# Fitting a nanobody to the active site of thioredoxin

A shallow site gives a binder little to hold, so side chains must cover exposed nonpolar groups while leaving polar ones with partners. The target here, a Pseudonocardiaceae thioredoxin, poses this problem around its WCGPC active-site motif. All structures and effects described are a model's unverified predictions, not measurements.

Target: MLATLAPAGAAPATGEENIVEVTADNYDSVINSSADKLVIFDFNATWCGPCQQMKPVIEKLAKEGADAGKWTLASVDVDKNGPIADKYGIQYIPTLIPVRNKAELADSRQIGFDTDGGEATLTKYIEDQLAKG

Starting nanobody: QVQLQESGGGLVQAGDSLRLSCTTSGSTFSENTSGWFRQAPGEEREFGASIDSGGSTKYADSVKGRFTISRDNAKNTVYLQMNSLKAEDTAVYYCAALVLIPGSSNSYRTYWGQGTQVTVSS

The predicted pose of the binder on its target:
């Protein structure tokens, strides 16, 4: 008997599962997930103007961009996650760091936010990191 | 080399006011964003207030209406005026700066002061 025509698990994806706020408690899980798909860490702070300008743009790309679902945005607040920021040697914010197979991709950090190029610059950056794998 | 020096901390009674100062050296500084953070024993460092190069301010909800951040570019100094102090404001207060990296695409390096103790007795 078919009790319903609506599929039980067919709700449209919101893309929010593509974004994670990193903490000390979940860091190992996030880094381990890089074995399955690209993880891009976003090192940021709430009082950093360019960080907050970049945030809605890169979140939009993770949720609904052309490559949504192919990578994870892993947000790291450096003021709350000193040890994680130290592990990556973060000296500048915002900084994007792509990770695959638990390892940072060589020479692939994006430092700063190009407000003039904005979404286009970040889209190109994400596609470049996806192409490396 | 950028250095931040806080002053003005101390022991006060609940309801008192206190003004913290932070002088910055080693940067060309009207371009910085400045902030004050605080950390009580056993707690995470907490954002308090910030002021950007254009004078725009942000405040944590816990201090909004009681604390005022301001800057004096001629003296390379940022201030935190703390009014109506409460026992829960007891903490080490850290001055912080986001210093724009010349020629970069809006990237900042973070610098911190050593901290100044504020103790509010009831």

Nanobody numbering is sequential, not antibody-specific. At the outset, its T33, F37, F47, S50, A96 and L98 surround target W47, while CDR3 reaches the target loops around I93 and F113. Each step makes replacements in the template, the best design so far, and is compared with it.

## CDR3 along the target's loops

Nanobody Y108 rests against target P50 and shares a main-chain hydrogen bond with target I93. What does Y108->E do to binding? It is predicted to enhance it, and E108 enters the template. Glutamate keeps both contacts, and nanobody N106 gains a backbone hydrogen bond with target F113. The ring seems dispensable, perhaps because the bond to I93 needs only the main chain.

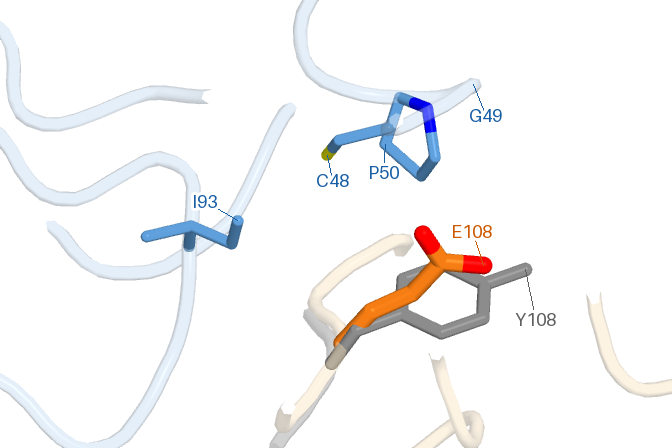
Y108->E near target C48, G49, P50 and I93, with the old side chain gray, the new one orange and target residues blue. In every panel, a dashed line is a polar contact in that particular model; a bond that most other predictions lack is treated as absent in the text.

Besides bonding to target F113, nanobody N106 touches target P50. How does N106->H change binding? It erodes predicted binding. Histidine preserves both interactions and also reaches target D114, so the contacts do not explain the decline.

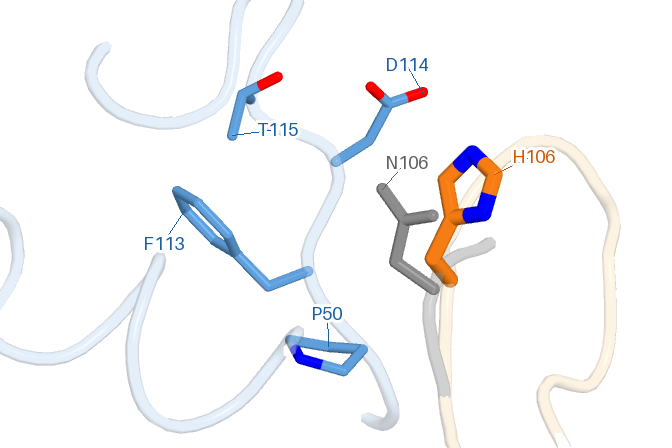
N106->H beside target P50, F113, D114 and T115.

Nanobody R109 lies against target Y92. What follows from R109->Y? Predicted binding weakens greatly, and the variant has no dependable placement on the target. Arginine can lay its flat, positive tip on an aromatic ring, an attraction that neutral tyrosine may be unable to replace.

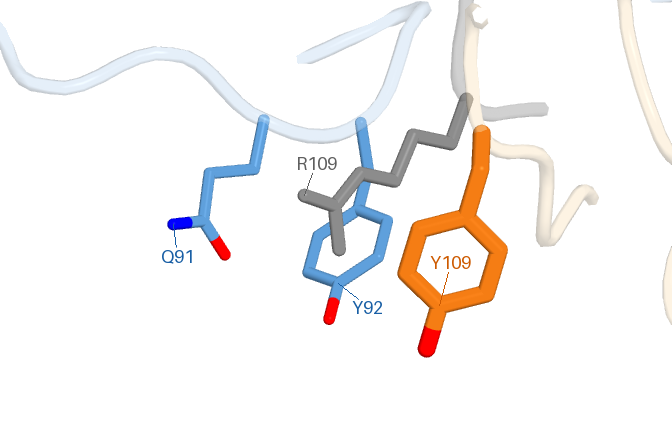
R109->Y near target Q91 and Y92, with the variant laid onto the earlier design's pose.

Nanobody S105 only grazes target G112, F113 and D114. Is there a penalty or a bonus from S105->P? The prediction is a penalty, although proline sits more closely against all three. It also removes a backbone NH and restricts the loop, which may cost more than the contact returns.

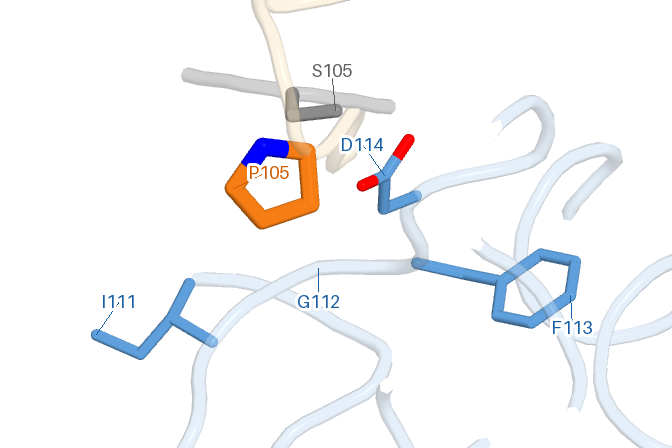
S105->P alongside target I111, G112, F113 and D114.

What does S105->D/R109->Y do, changing both that light serine contact and the arginine on target Y92? It severely impairs predicted binding, leaving the arrangement of the complex uncertain. R109->Y alone already does this, so the aspartate offers no evident rescue and its own effect is unknown.

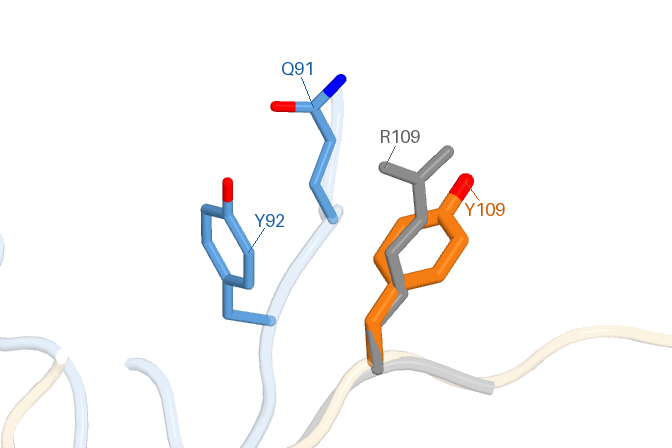
The R109->Y replacement of this pair, near target Q91 and Y92.

## The active-site rim and the middle of CDR3

Nanobody L98 fits against target W47, C48 and I93. How does L98->Y change binding? It sharply erodes predicted binding, and no reliable docking emerges. A long, rigid phenol is probably hard to accommodate in this nonpolar corner.

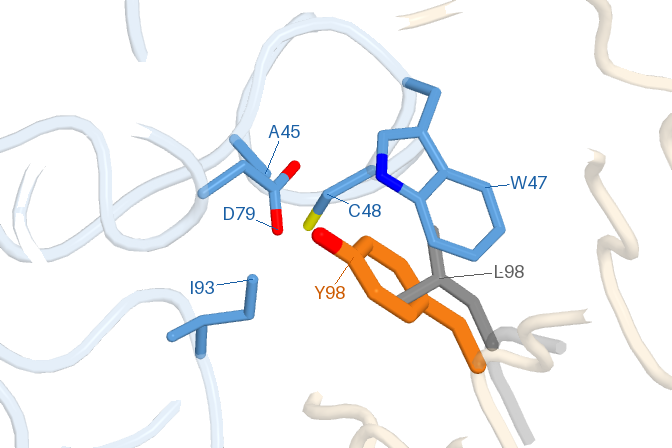
L98->Y among target A45, W47, C48, D79 and I93.

What about L98->I, which offers the same three target residues an isomer of leucine? Binding is expected to weaken. Isoleucine retains only W47, and nanobody T33 and S50 lose their contacts with that tryptophan. Nanobody E44 now meets target K80, and nanobody E108 meets target C48. Branching closer to the backbone may shift the whole fit, suggesting that shape matters as well as hydrophobicity.

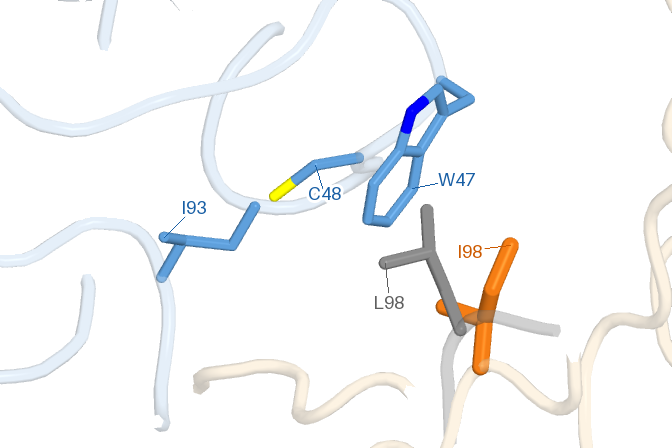
L98->I next to target W47, C48 and I93.

Nanobody S105 skims target G112 through D114, while nanobody E108 touches target P50 and bonds to target I93. Does S105->G/E108->I bring a penalty or a bonus? A heavy penalty is predicted, with no trustworthy binding geometry. Glycine may loosen the loop or isoleucine may crowd it, but neither is tested alone.

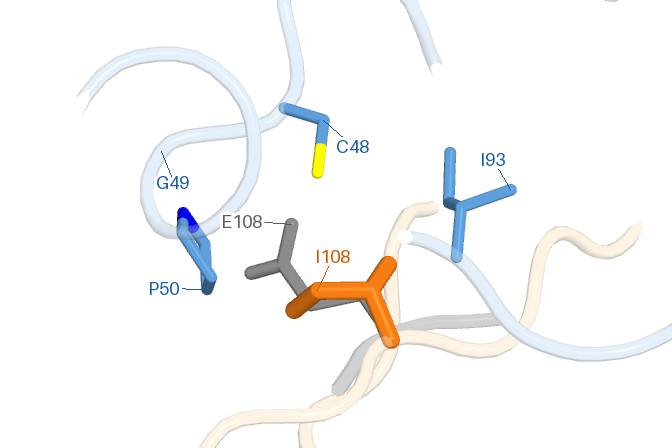
The E108->I replacement of this pair, near target C48, G49, P50 and I93.

## CDR3 around two aromatic residues

Nanobody I101 leans on target Y92. What does I101->R do to binding? It greatly enhances predicted binding, and R101 joins the template. Arginine keeps the Y92 contact, nanobody R109 additionally reaches target Q91, and nanobody N106 moves from target P50 onto G112 and F113. A plausible reason is a cation–π attraction to the tyrosine, helped by the target's overall negative charge.

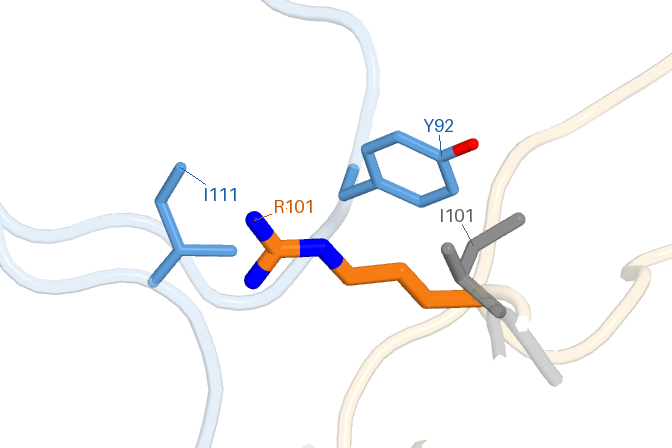
I101->R beside target Y92 and I111.

In this template, nanobody L98 touches target W47 and C48. How does L98->R change binding? Predicted binding erodes badly. Both contacts persist, and nanobody E108, T110 and W112 newly meet target C48, W47 and D79, respectively. The cost probably comes from shielding a charge from water in nonpolar surroundings.

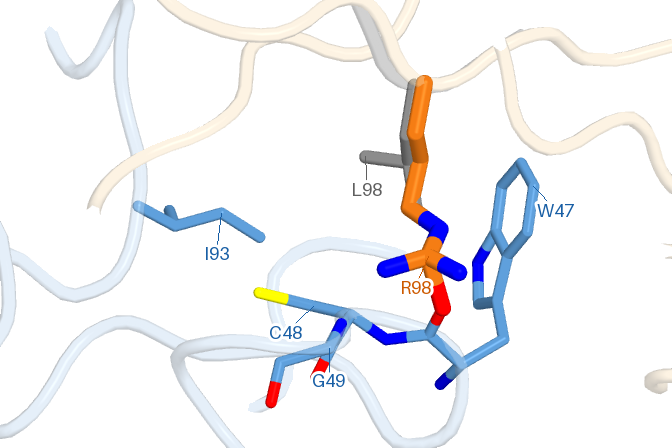
L98->R among target W47, C48, G49 and I93.

Nanobody R101 sits against target Y92. What is the effect of R101->W? Binding is predicted to weaken greatly, even though tryptophan still touches Y92. Both isoleucine and tryptophan fall well short of arginine here, suggesting that charge or flexible reach matters more than nonpolar bulk.

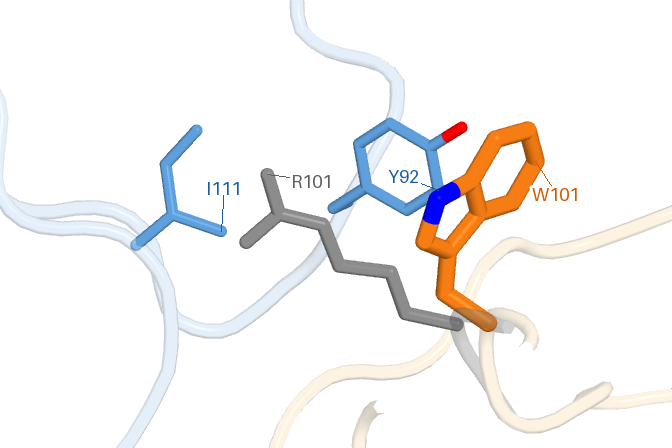
R101->W beside target Y92 and I111.

## The flanks and middle of CDR3

Nanobody A97 brushes target W47, and nanobody T110 brushes both target W47 and Q91. Is A97->L/T110->L a penalty or a bonus? It is a predicted penalty. L110 settles against W47, L97 remains marginal, and nanobody N106 loses target G112. Added bulk may displace the loop, though neither leucine can be singled out.

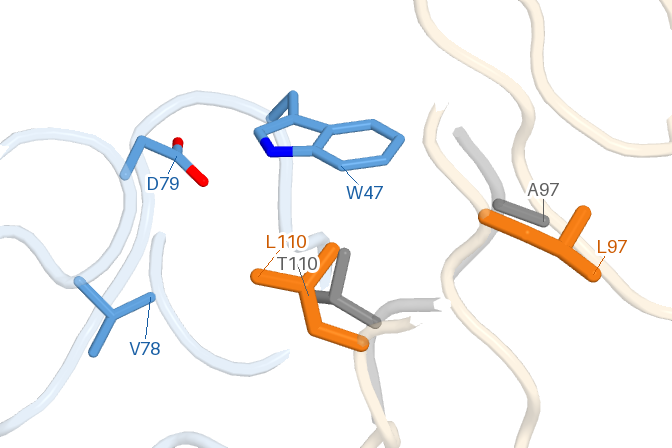
A97->L/T110->L near target W47, V78 and D79.

Nanobody L98 contacts target W47 and C48, while nanobody N106 lies along target G112 and F113. What does L98->M/N106->L do to binding? It strongly impairs predicted binding. Methionine adds target I93, and nanobody T110 closes on target W47. However, L106 keeps only the backbone bond to target F113, and nanobody K58 loses its bond to target T46. Leucine may poorly replace a polar amide beside exposed backbone, but methionine could share the blame.

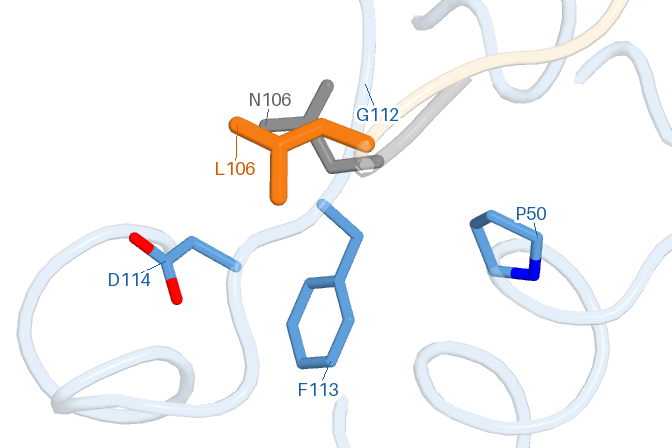
The N106->L replacement of this pair, near target P50, G112, F113 and D114.

Nanobody S107 lightly touches target P50, Y92, I93, P94, I111 and G112, while nanobody E108 rests on target P50 and bonds to I93. How does S107->A/E108->V change binding? It boosts predicted binding, and both replacements enter the template. Alanine keeps the light contacts except P94. Valine trades P50 for C48 and I93, preserving the backbone bond. Small nonpolar groups probably suit this surface, although the credit belongs to the pair.

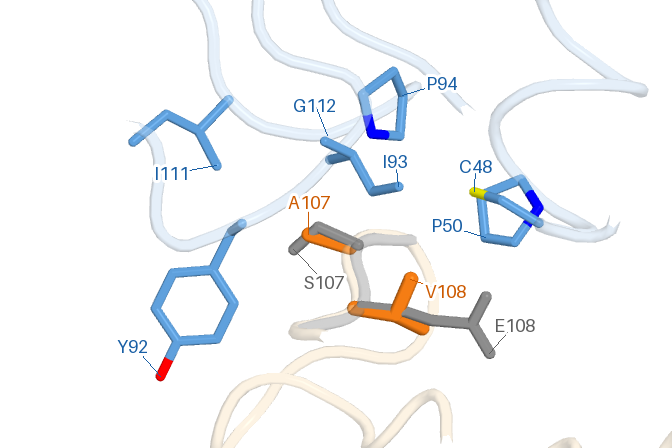
S107->A/E108->V among target C48, P50, Y92, I93, P94, I111 and G112.

## CDR2 at the edge of the site

Nanobody K58 donates a hydrogen bond to the backbone of target T46. What does K58->N do to binding? Nothing notable: predicted binding holds about steady, and the template keeps lysine. The shorter asparagine finds no lasting partner, suggesting that this bond adds little, perhaps because water competes for it.

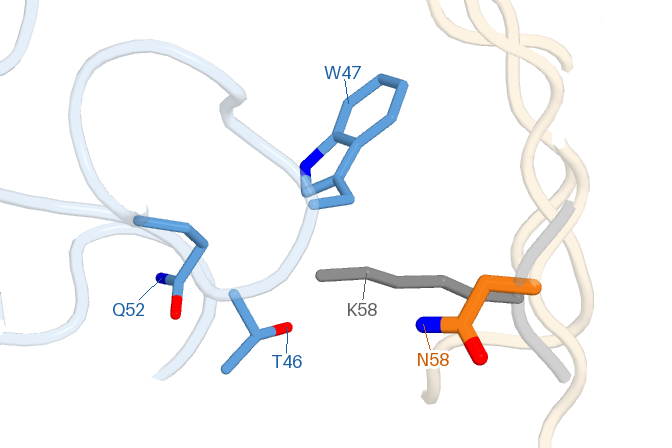
K58->N near target T46, W47 and Q52.

## What this target wants from a binder

The best design carries I101->R/S107->A/Y108->V relative to the start. Its predicted binding is much better, and its interface is modelled with confidence.

Best nanobody: QVQLQESGGGLVQAGDSLRLSCTTSGSTFSENTSGWFRQAPGEEREFGASIDSGGSTKYADSVKGRFTISRDNAKNTVYLQMNSLKAEDTAVYYCAALVLRPGSSNAVRTYWGQGTQVTVSS

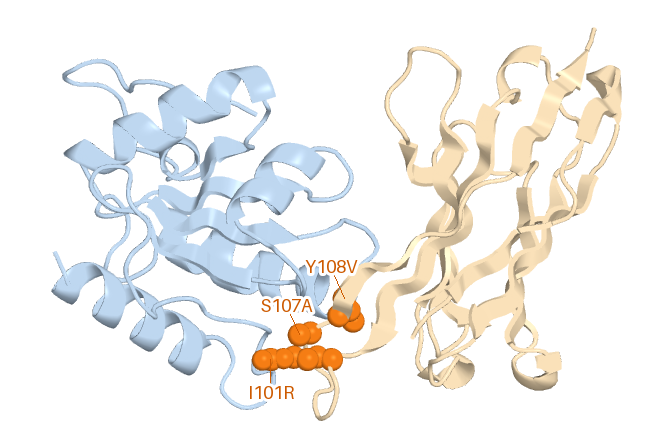
The whole final complex, with the target pale blue, the nanobody pale orange and side chains that differ from the start as orange spheres.

The predictions favor a snug, largely nonpolar seat for target W47, formed by nanobody T33, F37, F47, S50, A96 and L98. Of these, only position 98 is varied, and leucine does better than isoleucine, tyrosine or arginine. Target Y92 is best served by arginines at nanobody 101 and 109, where the aromatic alternatives fare much worse.

Backbone hydrogen bonds tie nanobody 108 to target I93 and nanobody 106 to target F113. The favored side chains here are the polar N106 and the small nonpolar pair A107 and V108, with valine covering target C48 and I93. Nanobody 58 appears more forgiving.

The predictions argue against proline at nanobody 105, histidine at 106, and enlarging 97 and 110 together. Each adds contact yet lowers expected binding, so matching the local shape and charge appears to matter more than touching more of the target.